Client: My target is rubrerythrin from Caudoviricetes: MEIFKTLLDQVDDEICGAKEYAELALSLKDDSPQLSSMYNDLSKQEYSHIQILHSHLLKVYESLGEQTDIVQNLFDWQNKKLIDGAAHVKTLIDMYK

My starting nanobody is: QVQLVESGGGLVQAGGSLRLSCAASGIILSDVLTAWYRQDPGKQRALVARILTSGKTYYDDSVKGRFTISRDNAKNTVHLQMNSLKPEDTAVYYCNAQDFPQIAEYWGQGTQVTVSS

Co-folded model of the target and the binder:
Amino acid sequence: MEIFKTLLDQVDDEICGAKEYAELALSLKDDSPQLSSMYNDLSKQEYSHIQILHSHLLKVYESLGEQTDIVQNLFDWQNKKLIDGAAHVKTLIDMYK
Amino acid sequence: QVQLVESGGGLVQAGGSLRLSCAASGIILSDVLTAWYRQDPGKQRALVARILTSGKTYYDDSVKGRFTISRDNAKNTVHLQMNSLKPEDTAVYYCNAQDFPQIAEYWGQGTQVTVSS
């Protein structure tokens, strides 16, 4: 259970960090192209970290065995929020041309 | 096996409309990230529009107000309604699905959109 919370917090942290880097990359593109490029690279790296951590979060959750319907529904809701948070990051990265 | 099949492309005059469709099998589109990308000759594929699991949508600035992405969960399809088409919209359009938990990405074979002046 503790490792599950650790992974969940790490996924959230990576999403927040990756989003910040992707936003900075977009906002700095005209004024500071080298910094913009650096933040774009960082956001891509953080995005891959999100995917790795999230994959293991799911494996850990599955290893906990059967859950009540209430717990399963809460996890499903939380998981879709994580996926959509990651999707927002992906979209910001893809907007960088 | 996952398959994405695009349809609805073709030749249209400037100012016209097209509706692209992407039918999915082997994957449930409401559970994944789905998007339309375009590819110009000699360039990498570029995001046109994305729809999230929540239904929230994102658009490239060049198509905002003209294109609409939507998902039909009952038919497991995603659509791109393309209005007020311009010659610069000419490209191959690809349906994309990204199964985030499995770290897997799927592409259709693409459908050509050609806008004549």

How does it sit?

Consultant: It lies against a helical face. Numbering each chain sequentially, without an antibody scheme, the binder's CDR3 residue F100 nestles among target Y47, I50, Q51, H54, I83 and A86. In CDR2, binder R50 pairs with target D94, while binder T53 and S54 hydrogen-bond to target D84. CDR1 and the framework also contribute. Structures and outcomes alike are computed rather than measured, with each effect drawn from comparing predicted interfaces. Every variant is judged against the parent sequence, the best design so far.

Client: Which way does R50L/P101R shift affinity?

Consultant: Sharply downward, by prediction. In the parent sequence, R50 bonds to target T91 and D94, and binder P101 rests against target H54, L58 and I83. The variant has no reliable placement. Leucine cannot make those bonds, and arginine may crowd the proline's site, but either could be responsible.

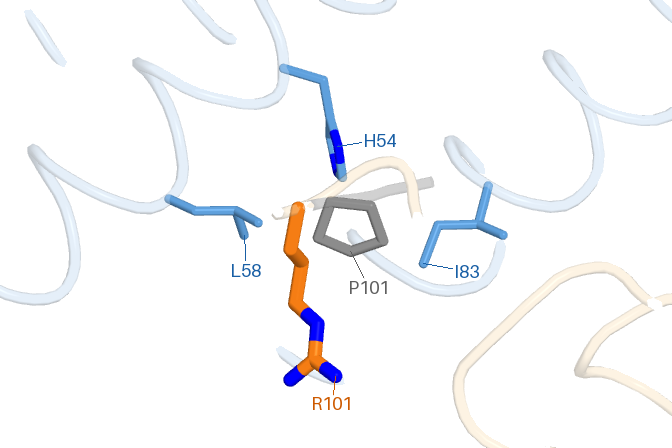
P101R is shown with the old side chain gray, the new one orange, and target H54, L58 and I83 blue. Here and below, any dashes link polar atoms that lie close in one sampled model; the text follows the consensus of the predictions, so the two can differ.

Client: With L33R, does the binder become less sticky?

Consultant: Yes, it is predicted to be far less sticky. This CDR1 leucine covers target I83 and A87, and with arginine no convincing arrangement emerges. A long, charged side chain probably suits that nonpolar patch poorly.

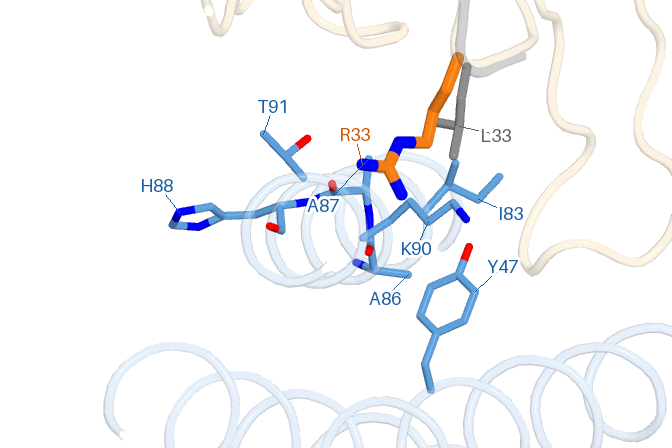
L33R is overlaid on the parent's pose, near target I83, A87 and K90.

Client: What's the verdict on D31Y/Y58N?

Consultant: Unfavorable: much weaker predicted binding. Binder D31 has a salt bridge to target K80, and binder Y58 lies against target H88 and T91. With that charge and that ring replaced, the docking becomes uncertain, and the two effects cannot be separated.

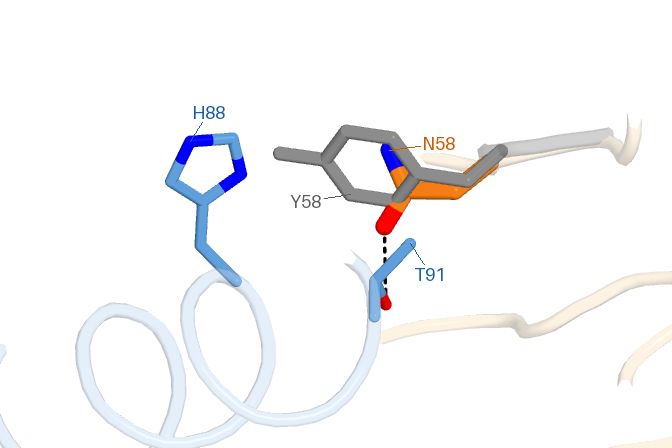
Y58N is shown beside target H88 and T91.

Client: Does the L52I variant lose affinity?

Consultant: No, it is predicted to gain affinity. This CDR2 side chain shifts from target D84 to A87, plausibly a better partner for a branched hydrocarbon. Binder Y58 gains a hydrogen bond to target H88, although binder Q98 loses one to target Y47. L52I joins the parent sequence.

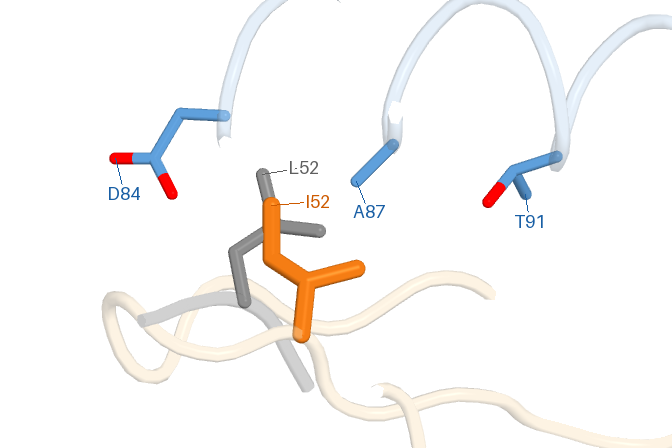
L52I is shown with target D84, A87 and T91.

Client: In which direction does I52M/Y58R move affinity?

Consultant: Downward; a large drop is expected. The binder sits differently: residue 52 leaves target A87 for Y61 and E62, and residue 58 leaves target H88, T91 and M95 to hydrogen-bond with target Y61 and nearby backbone. These new contacts apparently make poor replacements.

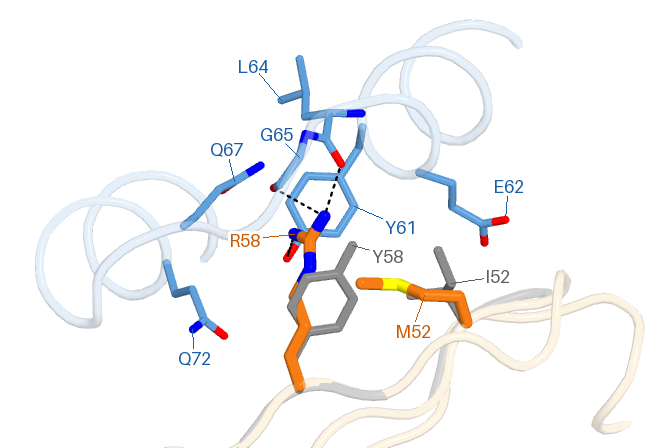
I52M/Y58R is shown near target Y61, E62 and Q67, with the old binder overlaid on the new pose.

Client: Is the binder less sticky with Y58D?

Consultant: Yes, much less, as modelled. Tyrosine hydrogen-bonds to target H88 and spreads over H88, T91 and M95, whereas aspartate touches only T91. This surface seems to favor a broad ring over a short acid.

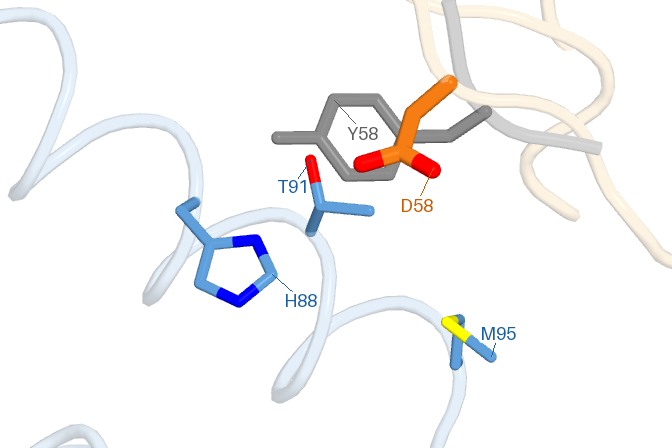
Y58D is shown with target H88, T91 and M95.

Client: How does binding fare with Y59K?

Consultant: Unfavorably: it is predicted to weaken. Both side chains only graze target M95, so the effect may be indirect. Neighboring binder Y58 loses its hydrogen bond to target H88, and binder R50 approaches the similarly charged target K90.

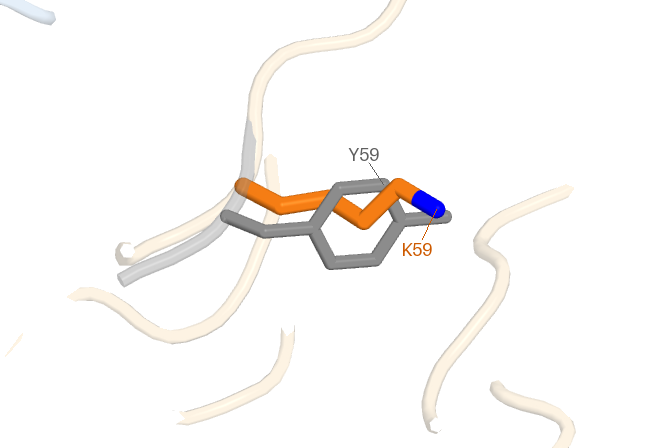
Y59K is shown with no target residue close enough to draw.

Client: Does Y59W cost affinity?

Consultant: Yes, predicted affinity is lost. Tryptophan, like tyrosine, scarcely reaches target M95. Binder R50 loses packing against target T91, but the contacts offer no clear explanation.

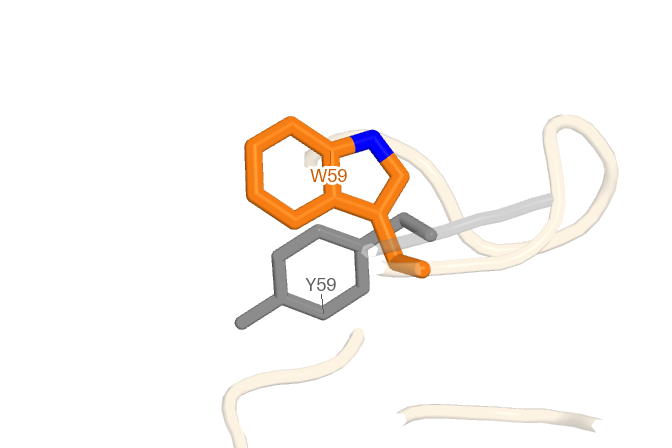
Y59W is shown with no target residue within drawing distance.

Client: Predict how S54N/P101D shifts affinity.

Consultant: Upward; modelled affinity rises. Binder N54 trades serine's side-chain hydrogen bond to target D84 for a backbone bond and packing. Binder P101 only brushes target H54 in the parent sequence, whereas D101 meets target L58 and hydrogen-bonds to target N79, whose amide suits a carboxylate. Binder D31 also regains its bridge to target K80. Either substitution could drive the gain, and both join the parent sequence.

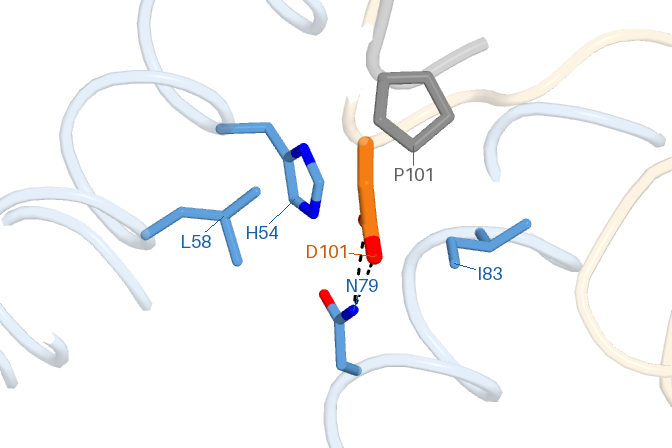
P101D is shown with target H54, L58, N79 and I83.

Client: Does N54Y/F100W make the binder less sticky?

Consultant: Yes, less sticky in the prediction. Binder Y54 still touches target D84 but lacks the backbone bond. Binder W100 keeps phenylalanine's partners and adds a backbone bond to target Y47. Elsewhere, binder D31 and Y37 lose their links to target K80 and D94, so the added bulk may nudge the interface.

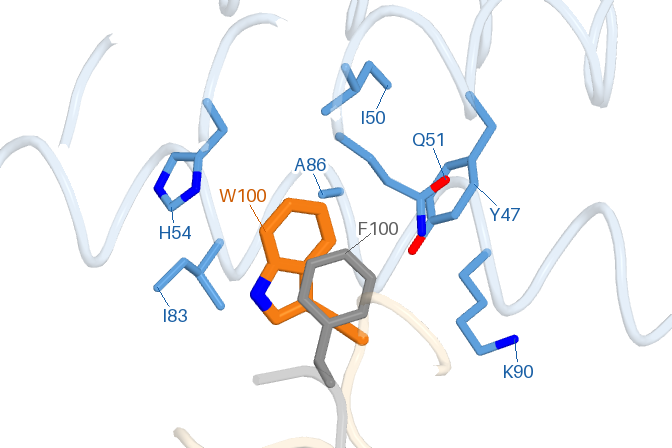
F100W is shown near target Y47, H54 and I83, with the old binder overlaid on the new pose.

Client: What's the binding verdict on I52F?

Consultant: Unfavorable: far weaker computed binding. Isoleucine fits against target D84 and A87, while phenylalanine meets target L58, Y61 and E62 in a rearranged complex. The ring is probably too bulky for the original site.

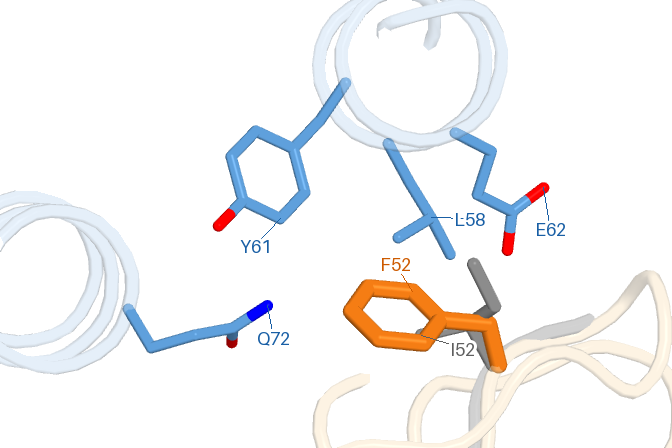
I52F is shown near target L58, Y61 and E62, with the old binder overlaid on the new pose.

Client: Does the N54H variant lose affinity?

Consultant: Yes, a loss is predicted. Histidine keeps the backbone bond to target D84 and replaces asparagine's packing with another hydrogen bond. Those contacts don't explain the decline.

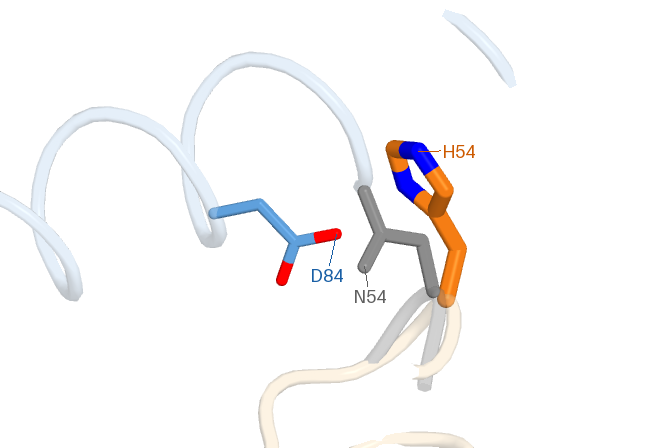
N54H is shown beside target D84.

Client: Where does D31Y/D101N take affinity?

Consultant: Downward; it is expected to drop. Binder Y31 loses the bridge to target K80 and finds no lasting partner. Binder N101 stays against target L58 but loses the bond to target N79. Both negative charges may be useful, though neither is tested alone.

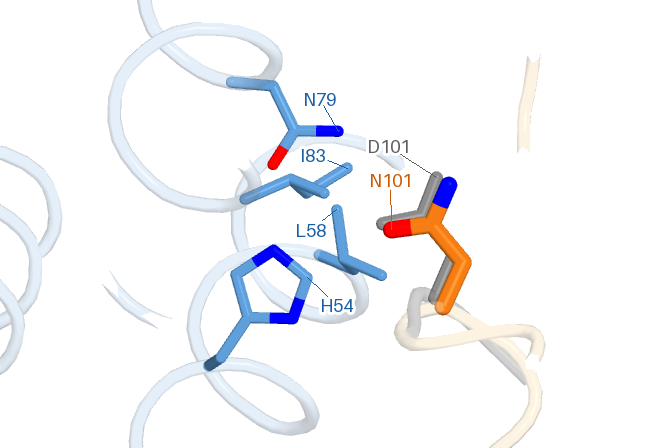
D101N is shown with target H54, L58, N79 and I83.

Client: With R50Y, is the binder less sticky?

Consultant: Yes, far less, by prediction. Arginine hydrogen-bonds to target T91 and pairs with target D94, while tyrosine yields no dependable docking. The charge pair seems to outweigh any repulsion from nearby target K90.

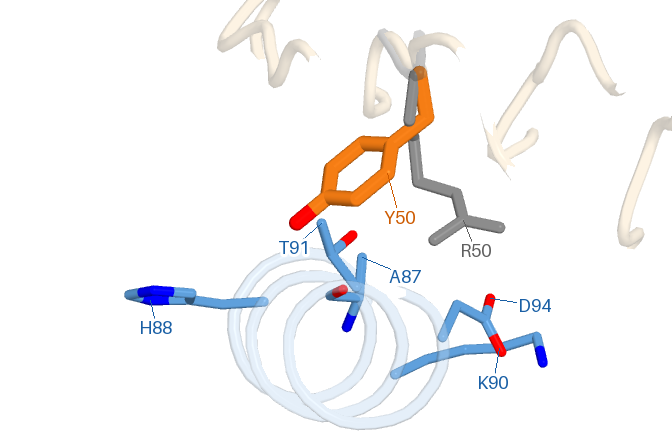
R50Y is overlaid on the parent's pose, near target K90, T91 and D94.

Client: What's your verdict on T53V?

Consultant: Unfavorable: weaker predicted binding. Valine keeps the backbone bond to target D84 but loses the side-chain bond. It now touches target K80, whose bridge to binder D31 disappears. Since threonine and valine have similar shapes, the hydroxyl probably makes the difference.

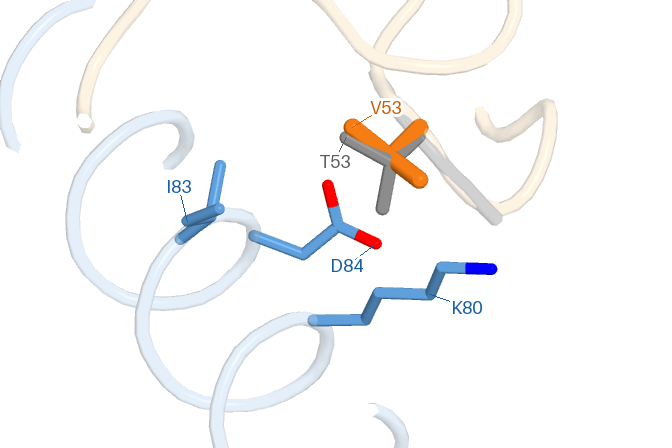
T53V is shown with target K80, I83 and D84.

Client: Is affinity lost with D31N/F100G?

Consultant: Yes, computed affinity falls. Neither new residue holds a steady contact, so the bridge to target K80 goes, along with the ring's packing around target Y47 and I83. Binder D101 also loses its bond to target N79. Both substitutions may contribute.

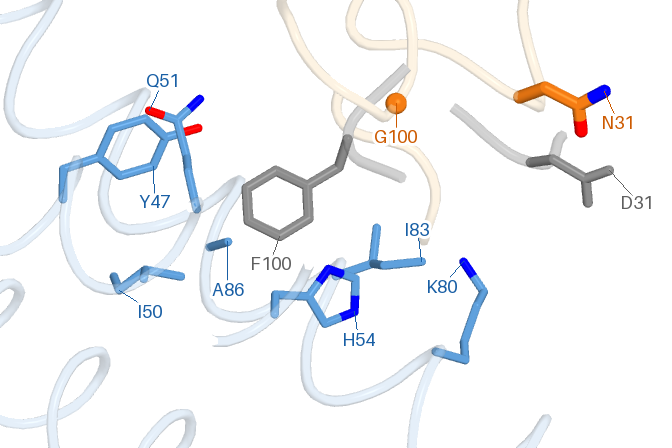
D31N/F100G is shown near target Y47, H54, K80 and I83.

Client: Which way does F100Y shift affinity?

Consultant: Steeply downward, as modelled. Tyrosine keeps target Y47, I83 and A86 but loses I50, Q51 and H54. Its hydroxyl may fit this site badly. Lost packing alone seems insufficient, since the glycine-containing variant suffers less.

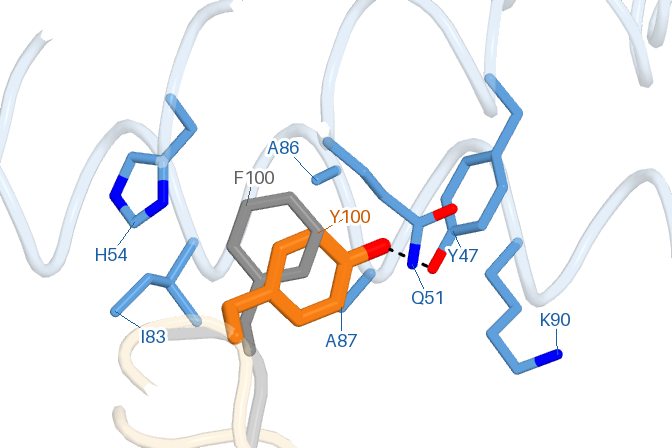
F100Y is shown near target Y47, Q51, H54, I83 and A86.

Client: Does D31Q/I52K leave the binder less sticky?

Consultant: Yes, it is expected to be much less sticky. The binder relocates: residue 31 exchanges its bridge to target K80 for a glancing touch on target L58, and residue 52 leaves target D84 and A87 for Y61 and E62. Lysine may be too long for isoleucine's site, though its effect isn't isolated.

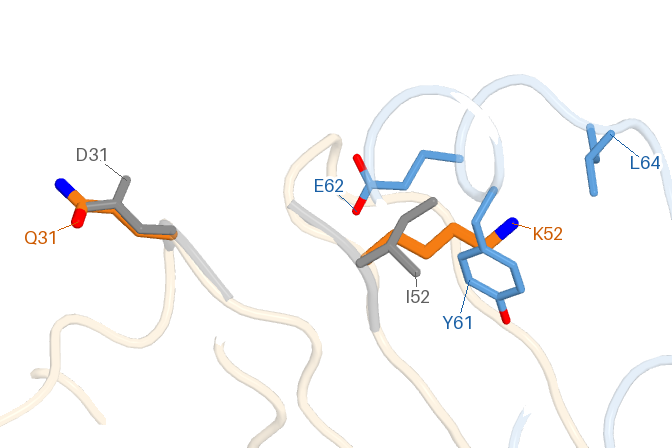
D31Q/I52K is shown near target Y61, E62 and L64, with the old binder overlaid on the new pose.

Client: How does R50Q/I52N fare?

Consultant: Unfavorably, with far weaker predicted binding. No trustworthy arrangement emerges. Glutamine lacks the charge to pair with target D94, and asparagine puts a polar group where isoleucine meets target A87. Either could undermine the fit.

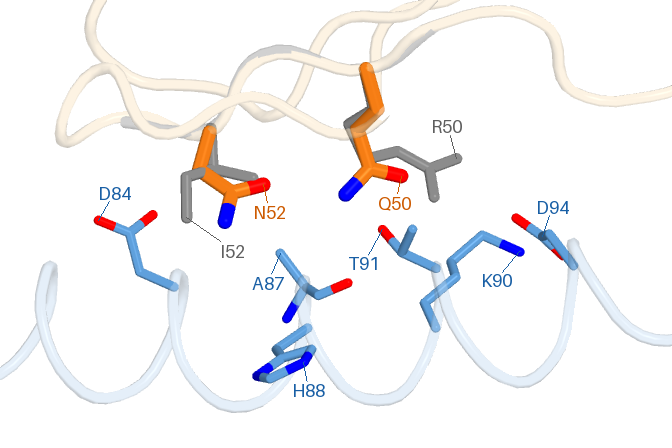
R50Q/I52N is overlaid on the parent's pose, near target D84, A87, T91 and D94.

Client: Which design comes out best?

Consultant: The one carrying L52I/S54N/P101D, with a confidently modelled interface and much stronger predicted binding than the start: QVQLVESGGGLVQAGGSLRLSCAASGIILSDVLTAWYRQDPGKQRALVARIITNGKTYYDDSVKGRFTISRDNAKNTVHLQMNSLKPEDTAVYYCNAQDFDQIAEYWGQGTQVTVSS

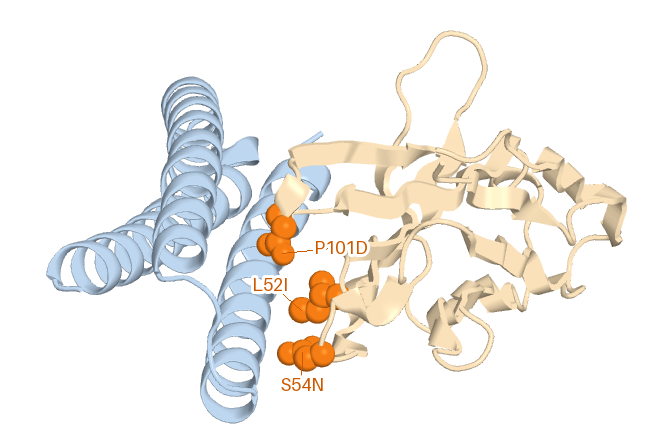
The final complex shows the target in pale blue, the binder in pale orange, and the L52I/S54N/P101D side chains as orange spheres.

Client: So what does this target want from a binder?

Consultant: The predictions favor closely fitted packing: binder L33 against target I83 and A87, a compact, branched I52 beside target A87, an aromatic Y58 over target H88 and T91, and phenylalanine at binder position 100 among target Y47, I50, H54 and I83.

Around these, they favor matched polar partners, especially binder R50 for target D94 and the binder's T53 hydroxyl for target D84. Acids at binder positions 31 and 101, facing target K80 and N79, also look useful, though that evidence comes from paired substitutions. At binder position 54, asparagine does better than histidine.

They argue against removing the binder's R50 charge, putting arginine at 33, long or bulky side chains at 52, a short acid at 58, or a hydroxyl on the ring at 100. They also favor keeping binder Y59, even though it hardly reaches the target.